Mutations in a minibinder against a DUF1905 protein

The target was a DUF1905 domain-containing protein from Actinomycetes.

Target sequence: MLGPMELEFSGEVWHWRGPSPYHFVTVPPPHAAELEAVKRLVTYGWGMIPVAARIGGTPFTTSLFAKDGGFVLPVKDAVRVREGIEVGDTVEVHLTVEGPRPRR

Starting binder sequence: SKYKTLYVIIPSDHTGDFTEAELEQLAEDVLFYAKLRIYDAGIPAGTRPIYEWIFGNYVYRLILDLDEDEQGMLTIKAKIYLKDKKTGKERRLR

Predicted structure:
Amino acid sequence: MLGPMELEFSGEVWHWRGPSPYHFVTVPPPHAAELEAVKRLVTYGWGMIPVAARIGGTPFTTSLFAKDGGFVLPVKDAVRVREGIEVGDTVEVHLTVEGPRPRR
Amino acid sequence: SKYKTLYVIIPSDHTGDFTEAELEQLAEDVLFYAKLRIYDAGIPAGTRPIYEWIFGNYVYRLILDLDEDEQGMLTIKAKIYLKDKKTGKERRLR
């Protein structure tokens, strides 16, 4: 019986040019190691870990994505605008790992 | 059972030519991007997104089949093609 995994950390918001731009916060290595240890129980099976996130006063749902040997949290445009976040800002992140939910 | 096809063209401001190594690395980036878009848009099982990403003289074409496993979890099978617009040649990367 596992209680929900909760993570709290601060991180710098960075810009990923990619095929189209995205903004991420990288999960710090200690937390990334915890996620890797439980990944098989909480992932959709291709590197996505569903989470309930909060930055500042704004809650949102998303997924952690495996990238570059760790995990990244997408910071959606709506969240950035609401919280007044710019690239390079350090934000406080609160995550609850929800794990996969069966589709109906 | 037939997938519902969803065709998406992703415009890009990238220009110029790229090395073969850069093109191979970008295949990983393109797949990662597609996963982000599928999650963000809530695209359901039973859908076949086809992404075309125009990147300078190249076009990446991803054909993704979204299914459910026995547990009701979303699964993704992907094929990735790269077309060189200068030569007209296309090859499968994945």

All the structures and binding effects that follow were predicted by computation, and none was measured.

Mutant 1. Asp29Ile likely disfavored complex formation. In the starting binder, Asp29 sat on the helix, resting against target Trp16 and forming a salt bridge with target Lys67. With isoleucine there, the binder could not be placed reliably on the target. Isoleucine cannot pair with a charge, and its branched side chain is less suited to polar surroundings, which may explain the loss.

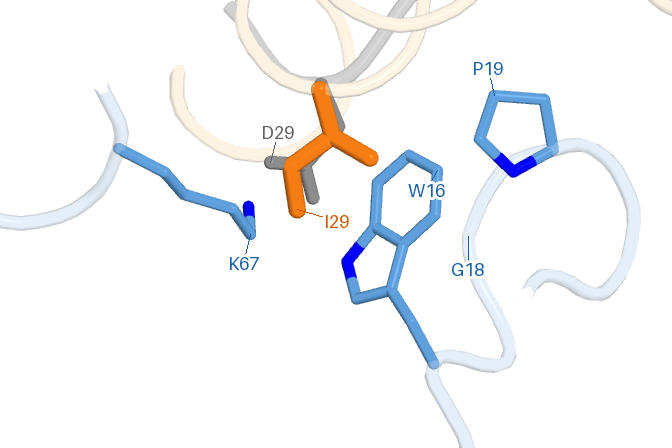
Asp29Ile laid onto the earlier design's pose, with the old side chain in gray, the new one in orange, and target Trp16, Gly18, Pro19 and Lys67 in blue. These views use one predicted model apiece and draw its polar contacts as dashes; the text goes by what most predictions agree on, which may be fewer bonds.

Mutant 2. Were the binder to take on His14Gln/Trp53Phe, the predicted result would be an improvement in binding. Like the histidine, Gln14 in a binder loop lay against target Arg17 and hydrogen-bonded to the backbone of target Gly18. Phe53, on the binder's second strand, met target Pro19 as the tryptophan had. These unchanged contacts did not explain the gain. Both mutations were carried forward.

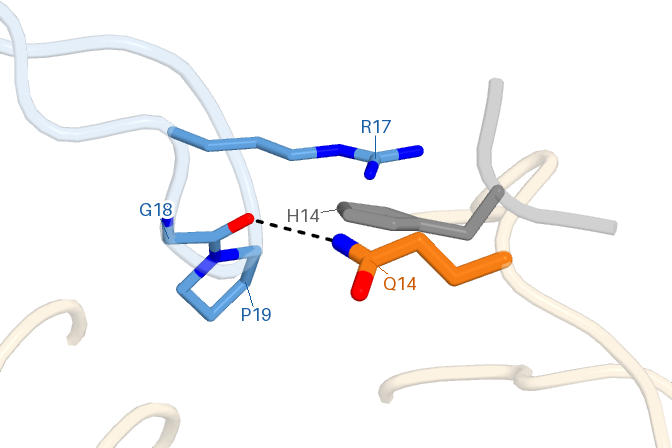
His14Gln beside target Arg17, Gly18 and Pro19.

Mutant 3. Built from the best design so far, Gln14Tyr/Tyr39Trp was predicted to be the weaker binder. On the binder's helix, Trp39 kept the tyrosine's contacts with target Met48 and Phe65 and also reached target Trp46, Ser63 and Arg103. Binder Tyr14, however, had no lasting hold on the target. Losing the loop's contacts may have outweighed the broader packing, or the tryptophan may itself have been unfavorable.

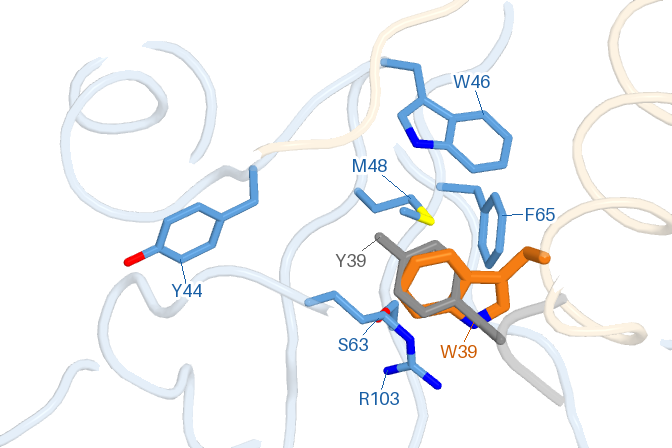
Tyr39Trp among target Tyr44, Trp46, Met48, Ser63, Phe65 and Arg103.

Mutant 4. Phe53Arg/Leu74Ile likely disfavored complex formation, and by a large margin. Binder Phe53 had leaned on target Pro19, while Leu74, on the binder's fourth strand, had only grazed target Tyr44. The mutant gave no dependable model of the complex. A charged arginine is a poor substitute for an aromatic ring against proline, though the isoleucine could have shared the blame.

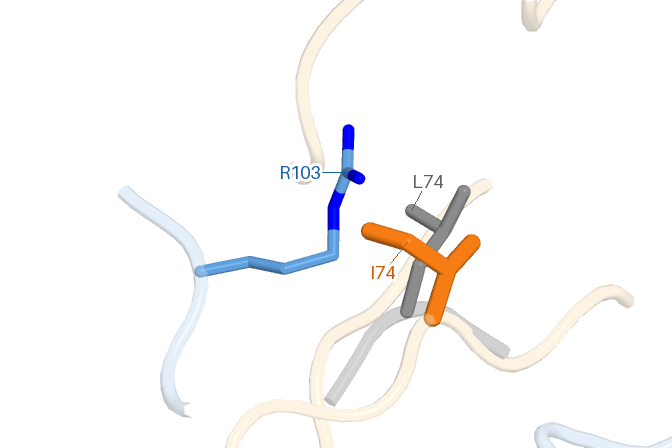
Leu74Ile superimposed on the earlier design's pose, with target Arg103.

Mutant 5. With Leu36Val/Met73Gln, the expected result was a large loss of binding. Leu36, on the binder's helix, had nestled against target Tyr22, Phe24 and Phe65, and Met73, on its fourth strand, against target Tyr44 and Pro100. The mutant's position was uncertain. Valine is shorter than leucine and glutamine more polar than methionine, so either could have weakened a hydrophobic contact.

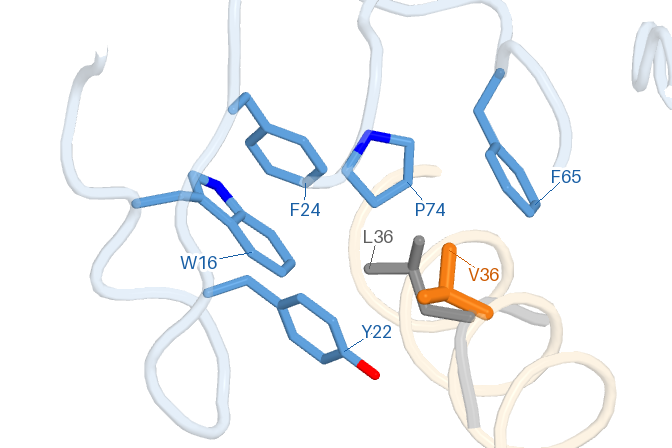
Leu36Val overlaid on the earlier design's pose, with target Trp16, Tyr22, Phe24, Phe65 and Pro74.

Mutant 6. The Asp29Glu/Ile76Val mutant was modelled as a weaker binder than the best design so far. In that design, binder Asp29 touched target Trp16 and Pro19, and Ile76, on the binder's fourth strand, held target Trp46 through packing and a backbone hydrogen bond. Both mutations preserved chemical character while changing size. Without a trustworthy structure of the mutant complex, the cause remained open.

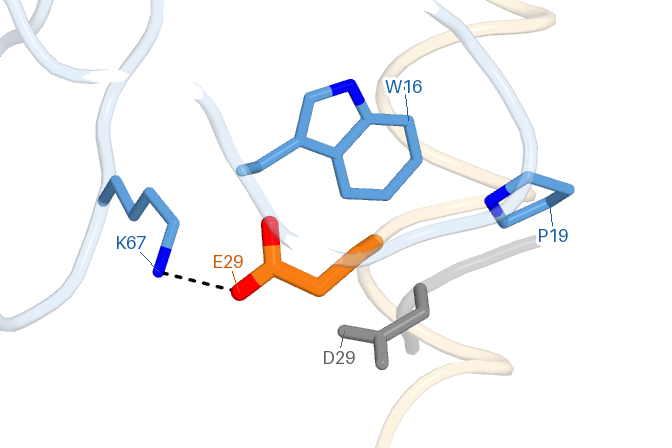
Asp29Glu near target Trp16, Pro19 and Lys67.

Mutant 7. Gln14His likely worked against complex formation. It restored the binder's starting histidine while keeping Phe53, and no convincing bound arrangement emerged. This single mutation indicated that glutamine was preferable in its own right. Both side chains had earlier engaged target Arg17 and Gly18 in the same way, so the contacts did not reveal why.

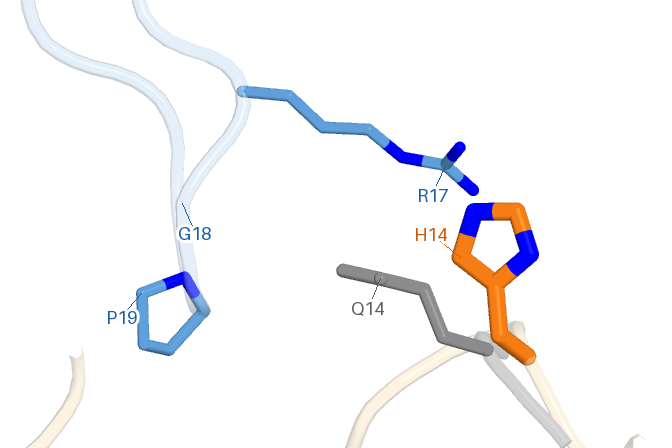
Gln14His laid onto the earlier design's pose, beside target Arg17, Gly18 and Pro19.

Mutant 8. Were the binder to take on Ile10Asp, the predicted result would be a severe loss of binding. Ile10, on the binder's first strand, had made no persistent contact with the target, yet the mutant could not be placed with any certainty. One possibility is that the isoleucine supported the binder's own fold, since aspartate is both charged and a poor strand former.

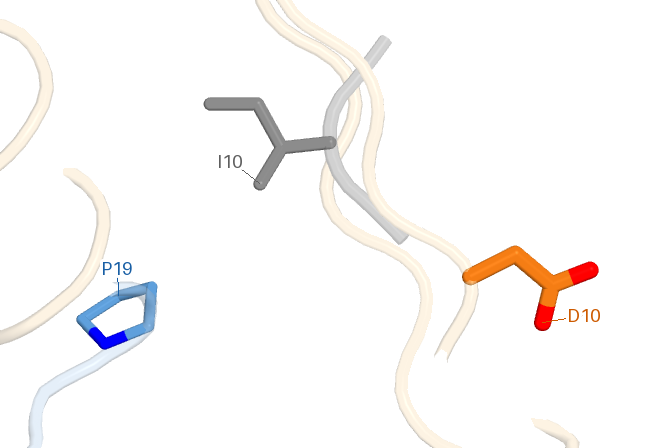
Ile10Asp superimposed on the earlier design's pose, with target Pro19.

Mutant 9. Made from the best design so far, Phe32Gln was computed to bind more weakly. From the binder's helix, Phe32 had contacted target Trp16, Phe24, Phe65 and Lys67, of which glutamine kept only Phe65. The binder also shifted: its Asp13 lost a salt bridge to target Arg17, its Gln14 stopped resting on that arginine, and its Asp29 left target Pro19. The phenyl ring thus seemed to anchor the wider interface.

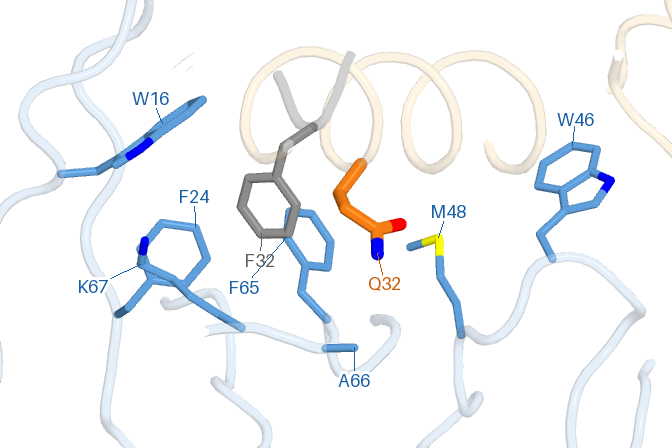
Phe32Gln with target residues including Trp16, Phe24, Phe65 and Lys67.

Mutant 10. Val30Phe likely disfavored complex formation strongly. Val30, on the binder's helix, had sat against target Pro19, and with phenylalanine the modelling found no reliable way to bind. Binder Tyr33 and Phe53 also gathered around that proline, so there was probably too little room for another ring.

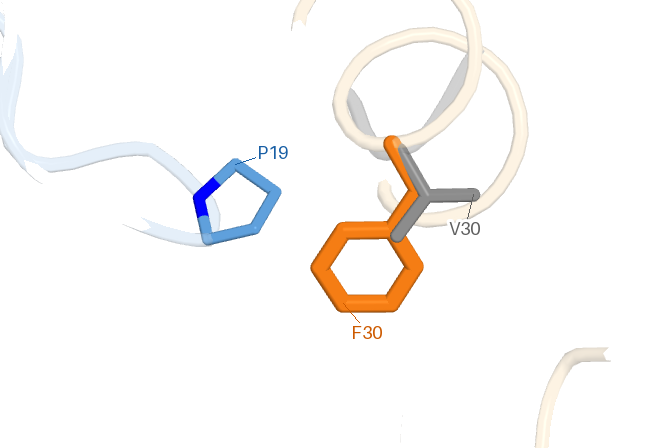
Val30Phe overlaid on the earlier design's pose, next to target Pro19.

Mutant 11. With Asp40His/Leu74Phe, the predicted result was a loss of binding. Asp40, on the binder's helix, had made only glancing contact with target Tyr22 and Lys76, as had binder Leu74 with target Tyr44. The mutant's contacts could not be established. Removing a negative charge near a lysine was a plausible cost, but it could not be separated from the added bulk at binder position 74.

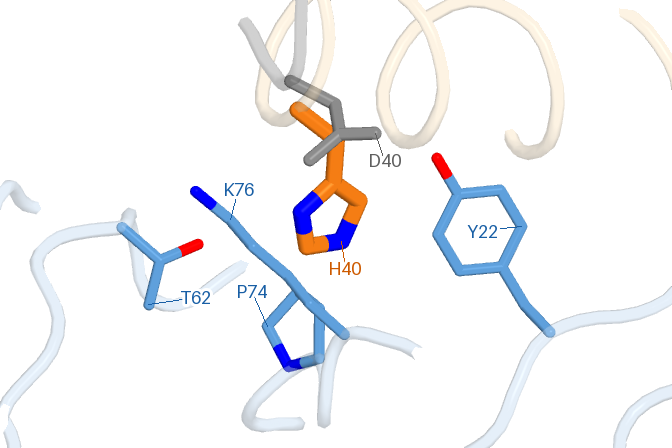
Asp40His laid onto the earlier design's pose, with target Tyr22, Thr62, Pro74 and Lys76.

Mutant 12. Built from the best design so far, Met73Trp was predicted to be neither clearly stronger nor weaker. Binder Trp73 retained the methionine's contacts with target Tyr44 and Pro100, spread onto target Pro50, Arg101 and Pro102, and hydrogen-bonded to that arginine's backbone. A larger footprint therefore brought no evident benefit, for reasons the contacts left unclear. The methionine stayed.

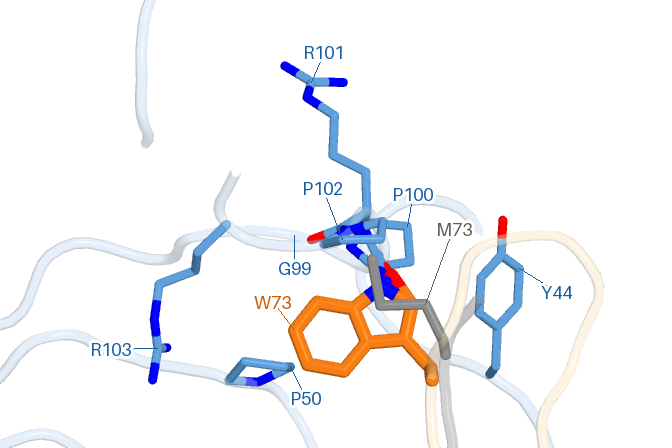
Met73Trp with target Tyr44, Pro50 and the stretch from Gly99 to Arg103.

Mutant 13. Gln14Asp/Ile76Trp likely made complex formation far less favorable. Binder Gln14 had engaged target Arg17 and Gly18, and binder Ile76 target Trp46, but the mutant yielded no credible complex. Aspartate might seem a natural partner for arginine, yet it is shorter than glutamine and its side chain cannot donate a hydrogen bond. The new tryptophan may also have crowded target Trp46. Either could have been responsible.

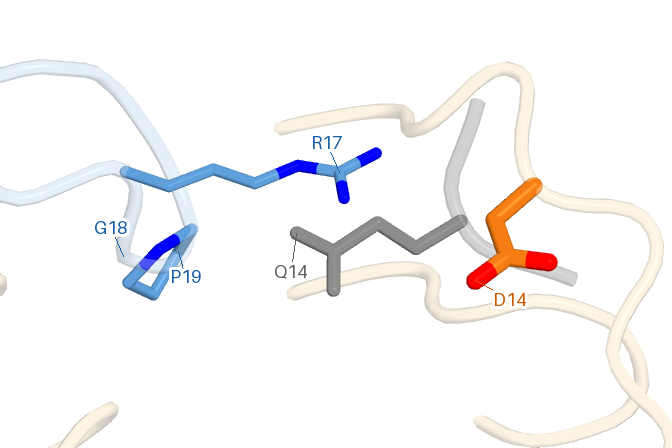
Gln14Asp superimposed on the earlier design's pose, beside target Arg17, Gly18 and Pro19.

Mutant 14. Were the binder to take on Tyr39Asp/Leu74Trp, the predicted result would be a large improvement in binding. Binder Asp39 still touched target Met48 and Phe65, but added hydrogen bonds to target Tyr44 and Ser63, including the serine's backbone, and a salt bridge to target Arg101. The carboxylate appeared to satisfy polar groups that the tyrosine had left unused. Where leucine had only brushed target Tyr44, binder Trp74 lay against target Tyr44, Gly45 and Arg103, with a backbone hydrogen bond to the glycine. Binder Lys35 also gained contact with target Phe65. Both mutations were carried forward.

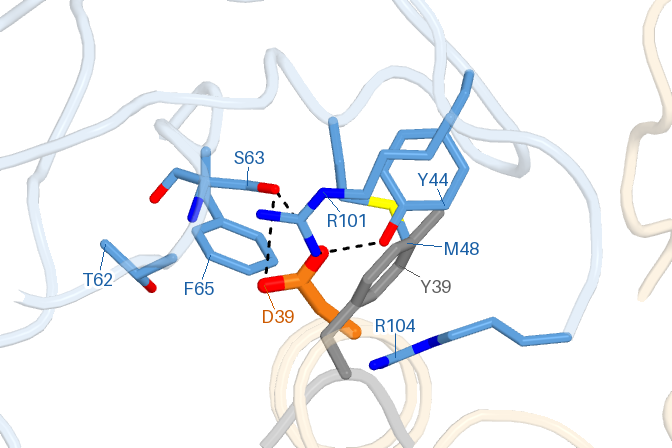
Tyr39Asp with target residues including Tyr44, Met48, Ser63, Phe65 and Arg101.

Mutant 15. Made from that design, Trp74Leu was predicted to be the stronger binder. The binder's restored Leu74 rested on target Tyr44 and paired with it backbone to backbone, while binder Leu64 lost contact with target Trp46. The smaller side chain may have let the strand settle more comfortably. This reversal was kept, and since only Tyr39Asp now separated the design from mutant 2, the aspartate could be credited with the large gain.

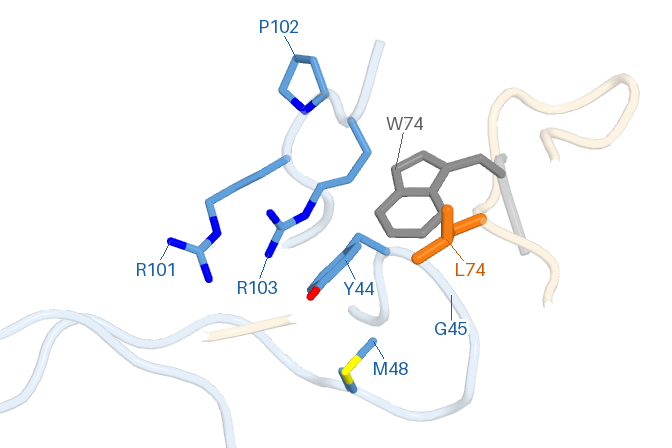
Trp74Leu with target Tyr44, Gly45, Met48, Arg101, Pro102 and Arg103.

Mutant 16. Gln14His, now in the presence of binder Asp39, likely disfavored complex formation. The histidine kept the glutamine's contacts with target Arg17 and Gly18 and even added a hydrogen bond to the arginine. Elsewhere, binder Ile38 reached target Trp46, while binder Leu74 lost its packing against target Tyr44. That distant loss may have mattered, but the local contacts again failed to explain the preference for glutamine.

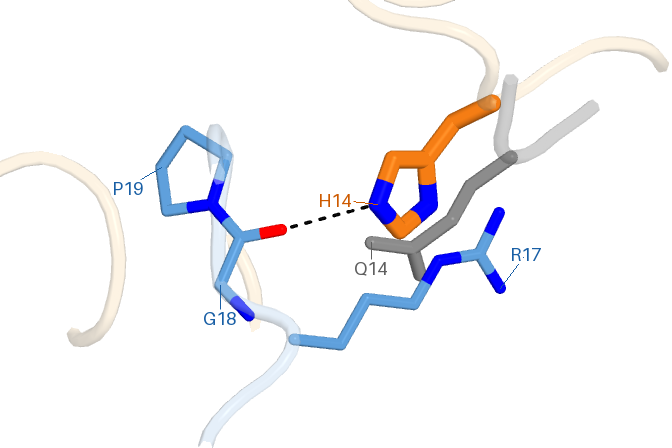
Gln14His alongside target Arg17, Gly18 and Pro19.

Mutant 17. With Phe55Ile/Ile76Ala, the expected result was an improvement in binding. Both smaller side chains kept their partners: Ile55, on the binder's second strand, met target Pro19, and binder Ala76 met target Trp46. Binder Ile38 and Leu64 also reached that tryptophan and binder Lys35 reached target Met48, although binder Asp29 left target Pro19. Trimming bulk may have allowed a closer fit. Neither mutation was tested alone, and both were kept.

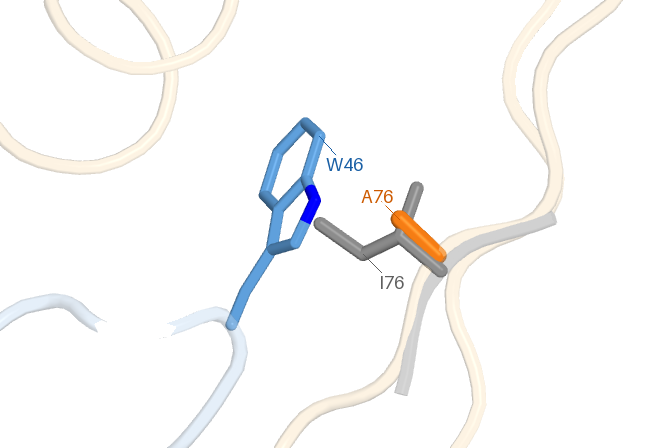
Ile76Ala next to target Trp46.

Mutant 18. Built from the best design so far, Asp39Leu/Leu64Val was predicted to be much the weaker binder. Binder Leu39 touched target Thr62, Ser63 and Phe65 but lacked the aspartate's hydrogen bonds, while Val64, on the binder's third strand, still met target Trp46. Binder Asp40 traded a salt bridge with target Lys76 for a hydrogen bond to target Tyr22. Binder Leu74 lost its backbone pairing with target Tyr44 and binder Lys35 left target Met48, though binder Asp29 regained target Pro19. The missing polar network was the likeliest cause, but the valine may have contributed.

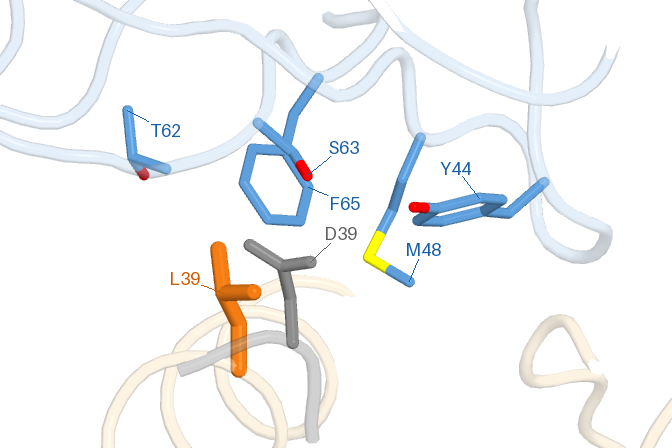
Asp39Leu among target Tyr44, Met48, Thr62, Ser63 and Phe65.

The best design overall was mutant 17, which carried His14Gln/Tyr39Asp/Trp53Phe/Phe55Ile/Ile76Ala. It was predicted to bind far better than the starting design, and its interface was modelled with confidence.

Final binder sequence: SKYKTLYVIIPSDQTGDFTEAELEQLAEDVLFYAKLRIDDAGIPAGTRPIYEFIIGNYVYRLILDLDEDEQGMLTAKAKIYLKDKKTGKERRLR

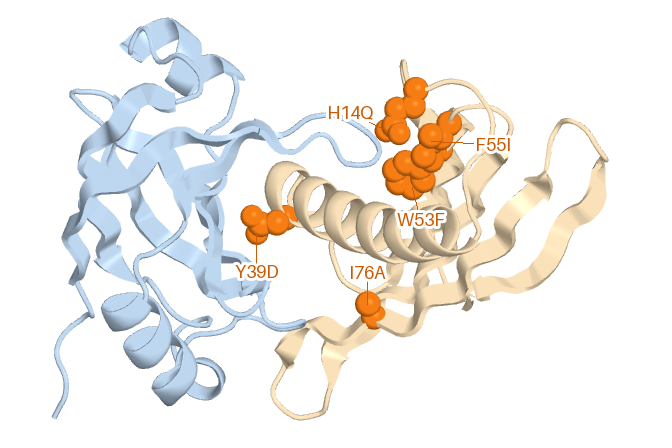
The whole final complex, with the target in pale blue, the binder in pale orange and the side chains that differ from the start as orange spheres.

So what did this target want from a binder? The predictions favored a helix that laid Phe32, Tyr33 and Leu36 across the aromatic surface formed by target Trp16, Tyr22, Phe24 and Phe65. Beside that hydrophobic patch, they favored aspartate at binder position 39, hydrogen-bonded to target Tyr44 and Ser63, while binder Asp40 paired with target Lys76. Glutamine was the preferred residue at binder position 14, facing target Arg17 and Gly18. Target Pro19 was best served by the binder's nonpolar Val30, Phe53 and Ile55. On the binder's fourth strand, the favored design had Leu74 pairing its backbone with target Tyr44 and Trp46, and a small Ala76 beside that tryptophan.

The predictions argued against a polar replacement for binder Phe32, a ring at position 30, isoleucine at 29, histidine at 14 and aspartate at 10, even though that last position lay outside the steady contacts. Mutants with arginine at 53, valine at 36, leucine at 39 or tryptophan at 76 also fared badly, although each carried a second mutation. Tryptophan at binder position 73 or 74 touched more of the target without improving predicted binding, so the predictions rewarded matching size and polarity more than enlarging the interface.